Q: The target is DNA endonuclease V from Salacisavirus pssm2, possibly just one domain of it: MNMNSFITKLKNPKTKEYNILKKEILSMHFPWNYRESTNPVDNIDSNEFTPNPVYQHTIVAGADVNPEFLIPVVESQYAEPMFCIIRQILDYNRIEYTQIHRCVVNQLHYWDGKPSPPHLDHHTFFHRNCLIYLNSFDKGEISLYDENCELMESYKPYEDDIVIFDGYNHSVNQCEPMQRRVVIVFTYS

The starting design is a 91-residue minibinder: MSEEEVEEVREKVEELLEEYYDVEIKEFEVLDTRDREDGFDILARVAVFNKRTGKDNTLLAYIEVRGDRIYVLLSPAENPEGQAALLSLRR

Predicted starting complex, target first:
Amino acid sequence: MNMNSFITKLKNPKTKEYNILKKEILSMHFPWNYRESTNPVDNIDSNEFTPNPVYQHTIVAGADVNPEFLIPVVESQYAEPMFCIIRQILDYNRIEYTQIHRCVVNQLHYWDGKPSPPHLDHHTFFHRNCLIYLNSFDKGEISLYDENCELMESYKPYEDDIVIFDGYNHSVNQCEPMQRRVVIVFTYS
Amino acid sequence: MSEEEVEEVREKVEELLEEYYDVEIKEFEVLDTRDREDGFDILARVAVFNKRTGKDNTLLAYIEVRGDRIYVLLSPAENPEGQAALLSLRR
């Protein structure tokens, strides 16, 4: 039975290139940068949300690195293999795009059990989000919110899931203690 | 590929960058082109004026033309790691 949904699941072709990059990202050698907070400004009631620390690797730096410099720039030795798999995935699913605005790999851990504050990646132009889930964890749902901060949909991801959704406000639940949540995140138009 | 085709791509890329990123394109210099089975690629040096900072920036752009679709990847001219990543796409 079909339901109206704001989150679209894509098929993962699990190409050789995908498996190689996935293994590298999950390895002990992958270069992460620790960020103490995911949000630069926090006016949100702390009873409901916590800006979560993240281990992040930037492939394409967007406005989240420098809000005055909107131009997306490639910053990583992993850019070539990343764009290879992005093209394979989007072409396999017949998704058309013209521009990637941001691409990062995030590793999240348990902190206090509260979700991240709802956030929008780009404020000045239409975009879509794509998330590629590289490992298994409990919880770690993504939630979408409308312009009135009301919940639209939540999605519980599984390893190797790929989802896309429009540029809605969104938040992430923490995974369980002793687990990690490793996700490739990119925005495109 | 003809000079006319390259000029059309240049215009589309300039429009795309100005639409999304609050910049003004100052120069667009084609450095190299490569024919592909399903299109062609352009490597360009692009000078932009960043309207938010009021400063000029020089970028390296790798542009893929496939039918009526255009894909653009950018790196600052002085970022050797990003440039190496862009140049590897030409393989």
């Amino acid at each position: 039975m079909n339901m109206n949904s704001f989150i679209t699941k894509l098929k993962n072709p699990k190409t050789k290139e995908y498996n190689i990059l996935k293994k590298e990202i999950l390895s002990m050698h992958f270069p992460w940068n620790y960020r103490e907070s995911t949000n630069p400004v926090d006016n949100i009631d702390s009873n409901e949300f916590t800006p979560n620390p993240v281990y992040q690797h930037t492939i394409v730096a967007g406005a989240d690195v420098n809000p005055e410099f909107l131009i997306p720039v490639v910053e990583s030795q992993y850019a070539e293999p990343m764009f290879c798999i992005i093209r394979q995935i989007l072409d396999y699913n017949r998704i058309e795009y013209t521009q990637i605005h941001r691409c990062v790999v995030n590793q999240l851990h348990y902190w206090d059990g509260k979700p991240s504050p709802p956030h929008l990646d780009h404020h000045t132009f239409f975009h879509r989000n794509c998330l590629i889930y590289l490992n298994s964890f409990d919880k770690g749902e993504i939630s979408l919110y409308d312009e009135n901060c009301e919940l639209m949909e939540s999605y519980k991801p599984y390893e190797d899931d790929i989802v896309i959704f429009d540029g809605y406000n969104h938040s992430v639940n923490q995974c369980e203690p002793m687990q990690r949540r490793v996700v490739i995140v990119f925005t495109y138009s | 590929m003809s000079e006319e085709e390259v000029e059309e791509v240049r215009e589309k890329v300039e429009e795309l960058l100005e639409e999304y990123y609050d910049v003004e394109i100052k120069e667009f210099e084609v450095l190299d082109t490569r024919d592909r089975e399903d299109g062609f690629d352009i490597l360009a040096r692009v000078a932009v004026f960043n309207k938010r900072t009021g400063k000029d920036n020089t970028l390296l752009a790798y542009i893929e033309v496939r039918g009526d679709r255009i894909y653009v990847l950018l790196s600052p001219a002085e970022n050797p790691e990003g440039q190496a990543a862009l140049l590897s796409l030409r393989r």

Where do they meet?

A: The site covers the target's loop from Leu70 to Tyr78, the helix bearing Phe83 and Arg87, and the stretch from Tyr97 to His101. The binder brings its first helix, its sheet and its second helix to this surface. All structures and binding effects here are computed from modelled interfaces, not measured. Each round edits the template, meaning the best design so far.

Q: The first edit is S75L, at a binder loop serine that grazes target Val74. What happens?

A: Predicted binding is about the same. Leucine packs against Val74, but binder Tyr21 loses target Ile71, so gains and losses may cancel. The template keeps serine.

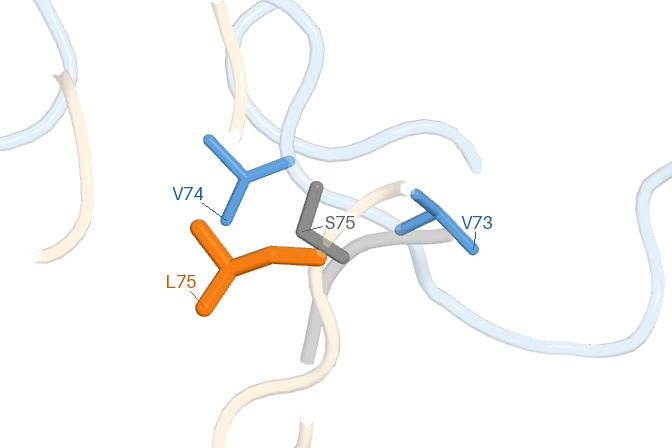
S75L is shown near target Val73 and Val74, with the old side chain gray, the new one orange and target residues blue. In every panel, a dashed line is a polar contact in that particular model; the text goes by what most predictions agree on, which may be fewer bonds.

Q: What about Y20Q+Y21L, in the binder's first helix? Tyr20 rests on target His101, Phe125 and Ser189. Tyr21 lies against Leu70, Ile71, Pro72, His101 and Phe125, and hydrogen-bonds to Gln99 and His101.

A: Computed binding goes down sharply, and the pair is dropped. The pose shifts, with glutamine hydrogen-bonding to target Ser189 and leucine only skimming the surface. Tyrosine offers both a broad ring and a hydroxyl, which probably suits this partly polar patch, though the two edits cannot be separated.

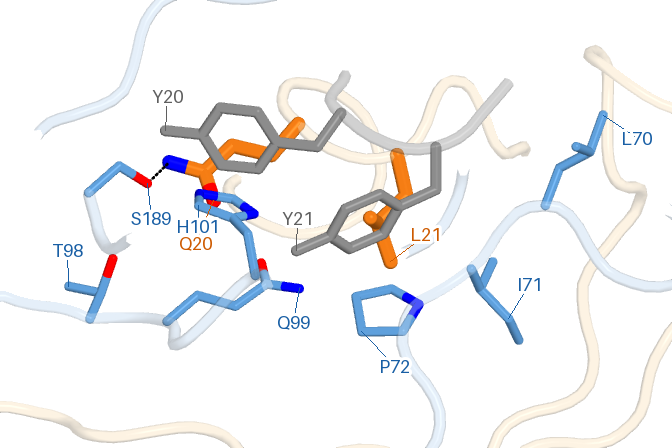
Y20Q+Y21L is shown with target Leu70 to Pro72, Gln99, His101 and Ser189.

Q: Binder Glu64, on the third strand, forms a salt bridge with target Arg87. How does E64R fare?

A: It is computed to be unfavorable, so glutamate stays. The new arginine sits close to Arg87, likely turning an attraction into a repulsion.

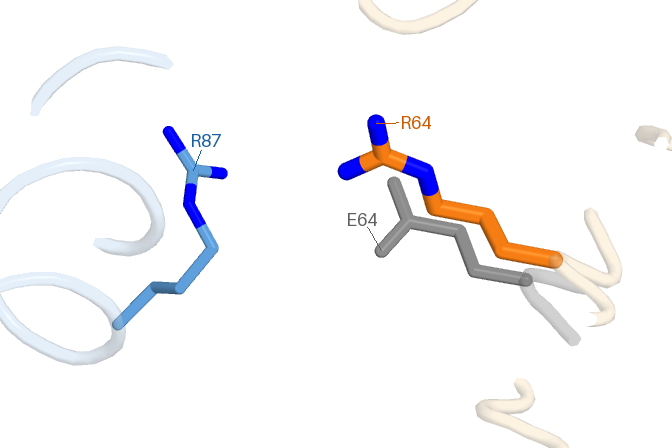
E64R is shown beside target Arg87.

Q: And D22T, where a binder loop aspartate lightly touches target Leu70?

A: Predicted binding is weaker, and the edit is set aside. Threonine finds no lasting partner, and binder Thr53 loses target Glu68. Aspartate may help shape the loop, but the contacts say little.

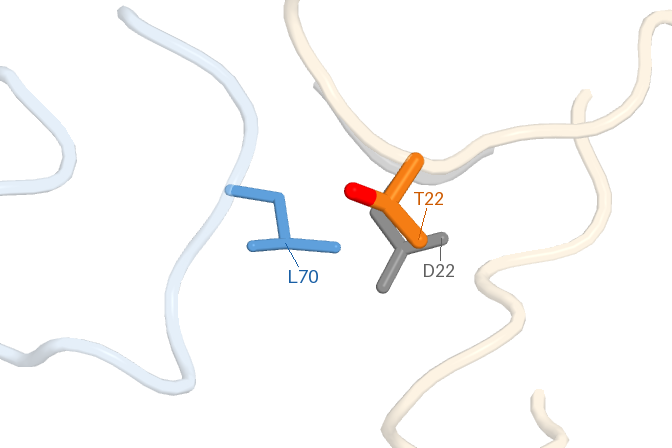
D22T is shown near target Leu70.

Q: Next is Y71I+L86V. Binder Tyr71, on the fourth strand, leans on target Tyr97, and Leu86, in the second helix, meets target Val74.

A: This is expected to be a stronger binder, and it becomes the template. Both smaller residues keep their partners, while binder Ala85 gains target Ser76 and binder Leu89 gains Ala79. Less bulk may let the second helix settle closer, though neither edit can be credited alone.

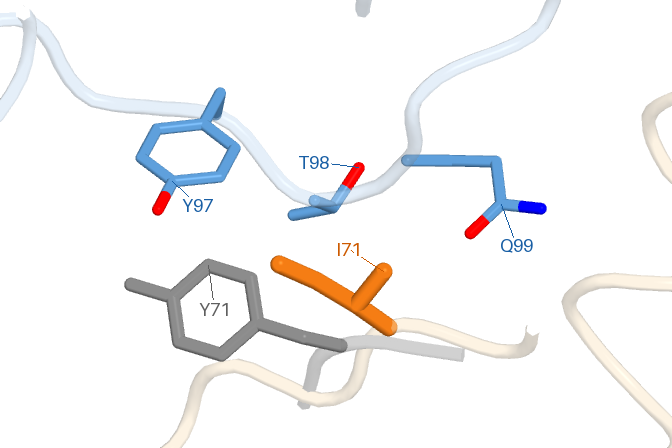
Y71I is shown with target Tyr97, Thr98 and Gln99.

Q: What does L74I do? Binder Leu74, on the fourth strand, shares a backbone hydrogen bond with target Val74.

A: Computed binding goes down, so leucine remains. Isoleucine packs on target Ile71 and Pro72, but the backbone bond and the second helix's two new contacts disappear. Branching next to the backbone may disturb the local fit.

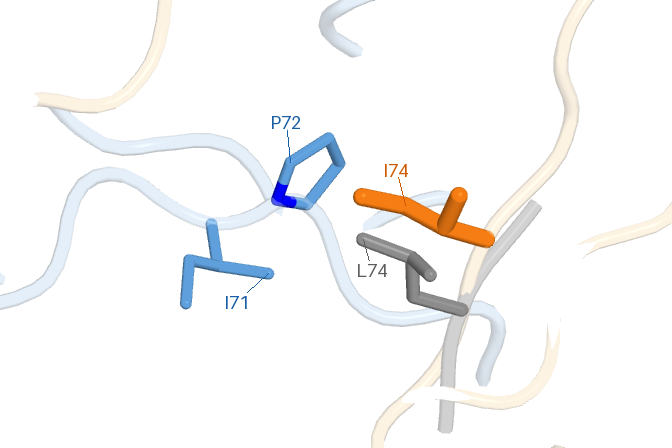
L74I is shown with target Ile71 and Pro72.

Q: Now R69L+E81G. Binder Arg69, on the fourth strand, forms a salt bridge with target Asp91, and both stacks against and hydrogen-bonds to Tyr97. Binder Glu81, in the second helix, brushes target Glu75.

A: Predicted binding is much weaker, and the pair is discarded. The model cannot place this binder reliably. Leucine has neither arginine's charge nor its hydrogen-bonding groups, and glycine can loosen a helix, so either could be responsible.

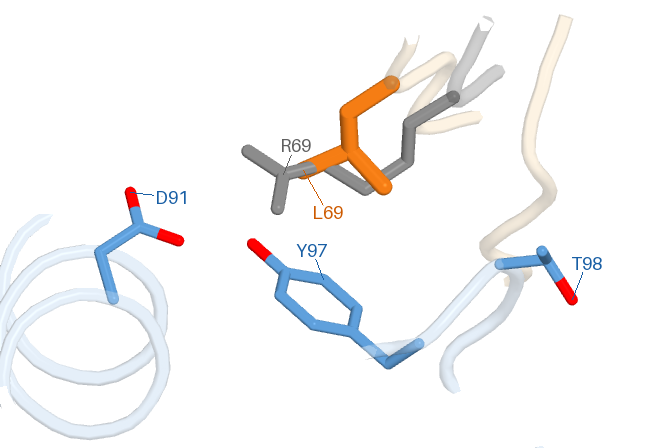
R69L, laid onto the earlier design's pose, is shown with target Asp91, Tyr97 and Thr98.

Q: How about N50K? Binder Asn50, on the second strand, just reaches target Leu70 and Ile71.

A: It is computed to be highly unfavorable, and asparagine stays. No trustworthy pose emerges. A long, charged lysine may fit poorly beside this hydrophobic loop, but that is a guess.

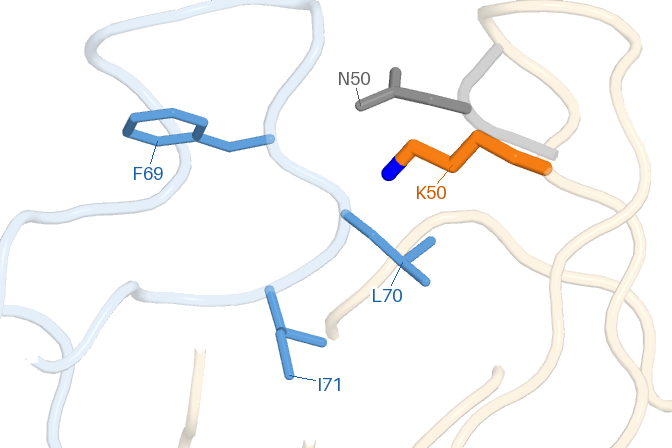
N50K is shown with target Phe69, Leu70 and Ile71.

Q: What follows from Y20I+E81D? Binder Tyr20 covers target His101, Phe125 and Ser189, while binder Glu81 grazes target Glu75.

A: The result is expected to be a weaker binder and is not kept. It docks differently, with isoleucine just reaching target Gln99 and aspartate just reaching Val74. Losing the ring is a plausible cause, although aspartate also suits helices less well than glutamate.

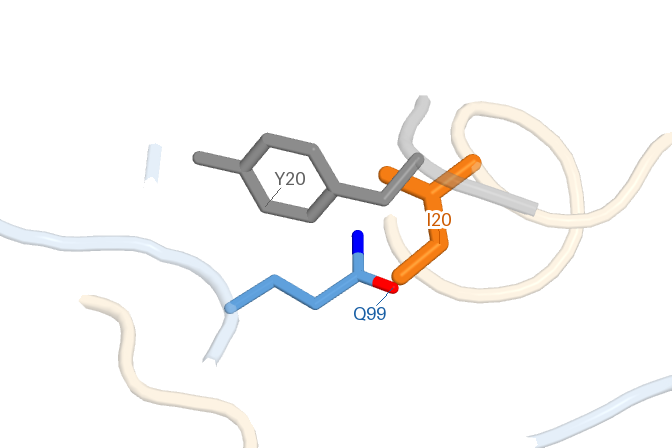
Y20I is shown near target Gln99, with the old binder laid onto the new pose.

Q: Binder Thr33, on the first strand, has no steady contact with the target. What about T33V?

A: Computed binding goes up, giving a new template. Valine makes no steady contact either. Elsewhere, binder Leu74 gains target Pro72, binder Tyr21 stops packing on His101, and binder Glu78 nears the like-charged target Glu68. These changes do not explain the gain, though valine may steady the binder's own sheet.

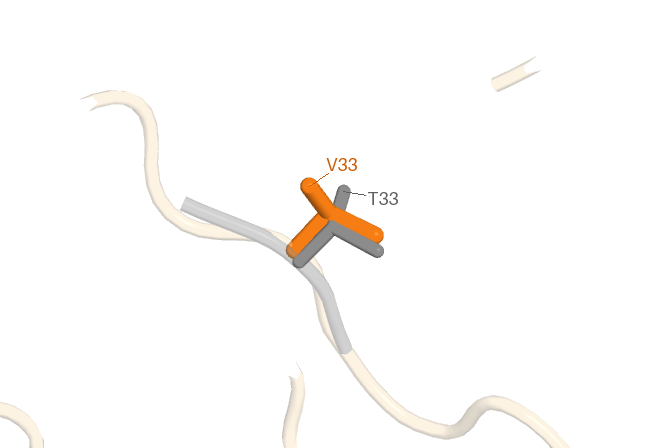
T33V is shown with no target residue close enough to draw.

Q: Next comes V23F+K55R. Binder Val23, on the first strand, skims target Ile71, and binder Lys55, on the third, skims Glu68.

A: Predicted binding is far weaker, so neither is retained. Phenylalanine packs on Ile71, and arginine still only skims Glu68. Binder Tyr21 loses target Phe125 and binder Leu74 loses Pro72, suggesting that added bulk displaces neighboring contacts.

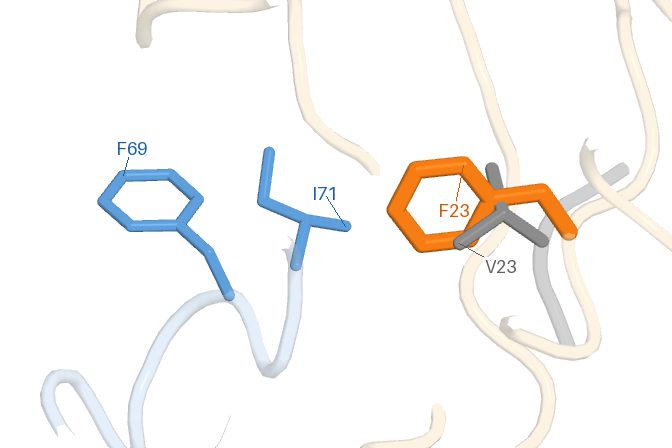
V23F is shown with target Phe69 and Ile71.

Q: And Y20L+L73V? Binder Tyr20 still lies on target His101, Phe125 and Ser189. Binder Leu73, on the fourth strand, rests on target Val74 and Phe83.

A: Computed binding goes down steeply, and the template stands. Valine keeps both partners. Leucine meets target Gln99 and His101 but misses Phe125 and Ser189, and binder Tyr21 loses its hydrogen bond to Gln99. Position 20 again seems to prefer a ring, though it is never edited alone in these comparisons.

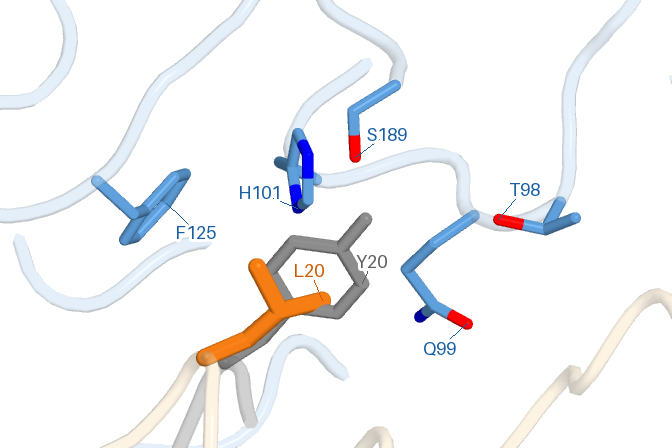
Y20L is shown with target Thr98, Gln99, His101, Phe125 and Ser189.

Q: What about E64A+L74N? Binder Glu64 pairs with target Arg87. Binder Leu74 now packs on target Ile71 and Pro72, besides its backbone bond to Val74.

A: The pair is computed to be strongly unfavorable and is dropped. Alanine makes no lasting contact, and the pose shifts. Asparagine lies against target Ile71 and Val73, with its backbone bonding to Pro72 instead. The lost salt bridge probably contributes, and a polar amide may also suit this hydrophobic loop poorly.

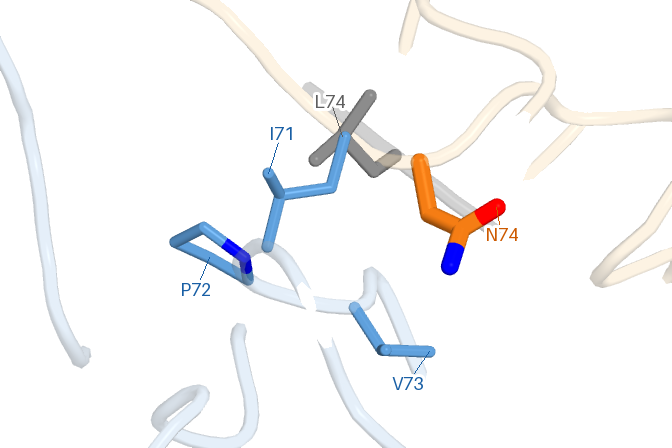
L74N is shown with target Ile71, Pro72 and Val73.

Q: How does S75L fare on this template, where binder Ser75 grazes target Val73?

A: Here it is expected to be a much weaker binder, so serine stays. Leucine again packs on target Val74, but binder Asn50 loses its hydrogen bond to the backbone of target Phe69, and binder Leu74 loses Pro72. The same edit was neutral earlier, so its cost apparently depends on the surrounding design.

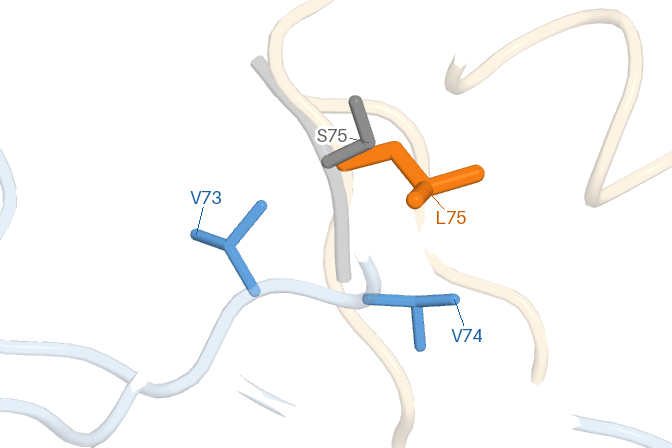
S75L is shown with target Val73 and Val74.

Q: Now Y21R+V72R. Binder Tyr21 sits against target Ala63, Pro72 and Phe125, hydrogen-bonding to Gln99 and His101. Binder Val72, on the fourth strand, makes a backbone hydrogen bond to target Gln99.

A: Predicted binding is far weaker, and both edits are discarded. The pose is too uncertain to read contacts from. Two long, charged side chains are probably hard to bury here, but their effects cannot be told apart.

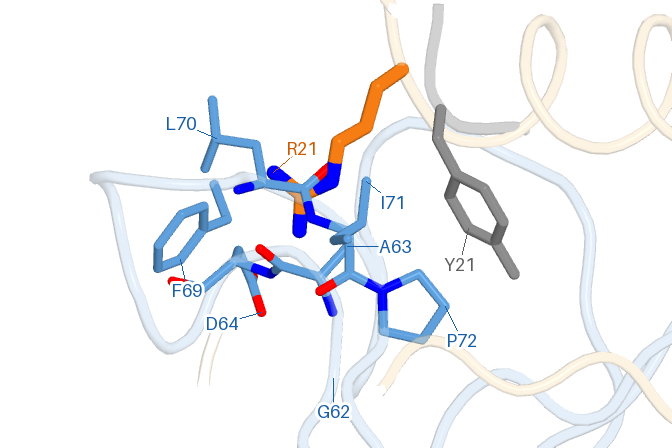
Y21R, laid onto the earlier design's pose, is shown with target Gly62 to Asp64 and Phe69 to Pro72.

Q: What about I70V+V72I+L74G, all on the binder's fourth strand? Ile70 brushes target Thr98, and Val72 bonds through its backbone to Gln99. Leu74 contacts target Ile71 and Pro72 and the backbone of Val74.

A: Computed binding goes up, and this becomes the template. Positions 70 and 72 keep their contacts, while glycine only skims its former partners. The pose shifts: binder Tyr20 gains target Thr98 and Gln99, and binder Tyr21 gains Ile71 but loses Phe125. Removing the side chain at 74 may allow a different seating, so neither its packing nor its backbone bond looks essential. No single edit can take the credit.

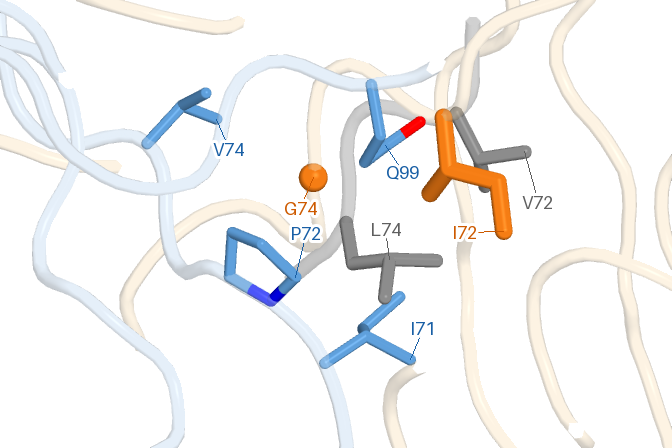
L74G+V72I is shown with target Ile71, Pro72, Val74 and Gln99.

Q: Which design is best overall?

A: That one, carrying T33V+I70V+Y71I+V72I+L74G+L86V. Its predicted binding is much stronger than the starting design's, and its interface is modelled with confidence.

Its sequence is: MSEEEVEEVREKVEELLEEYYDVEIKEFEVLDVRDREDGFDILARVAVFNKRTGKDNTLLAYIEVRGDRVIILGSPAENPEGQAAVLSLRR

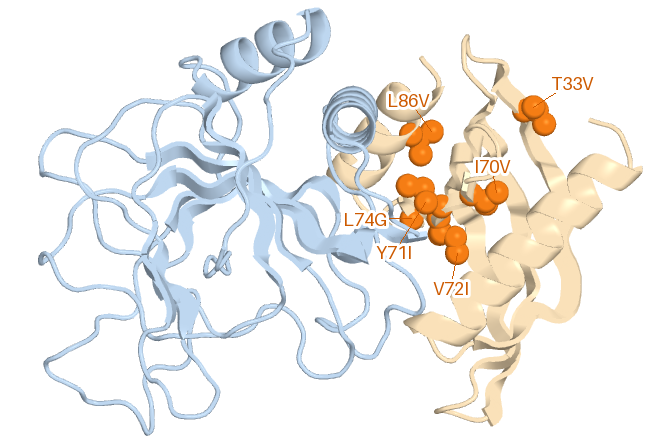
The whole final complex is shown with the target pale blue, the binder pale orange and side chains that differ from the start as orange spheres.

Q: So what does this target want from a binder?

A: The predictions favor tyrosines at binder positions 20 and 21, offering rings and hydrogen bonds around target Pro72, Gln99 and His101. They favor complementary charges, with binder Glu64 facing target Arg87 and binder Arg69 facing target Asp91 and Tyr97.

Along the binder's fourth strand, aliphatic residues at 71 to 73 meet target Tyr97, Gln99 and Phe83. Small residues follow: Gly74 leaves room, while Ser75 and Ala77 pair with the target loop's backbone. The binder's second helix, including Ala85 and Leu89, covers the target from Val74 to Phe83. Away from the interface, valine is favored at binder position 33.

The predictions argue against a positive charge at binder position 64, lysine at 50, threonine at 22, isoleucine at 74 and leucine at 75. Less certainly, since these edits come in pairs, they discourage replacing Tyr20, Tyr21 or Arg69, or enlarging Val23.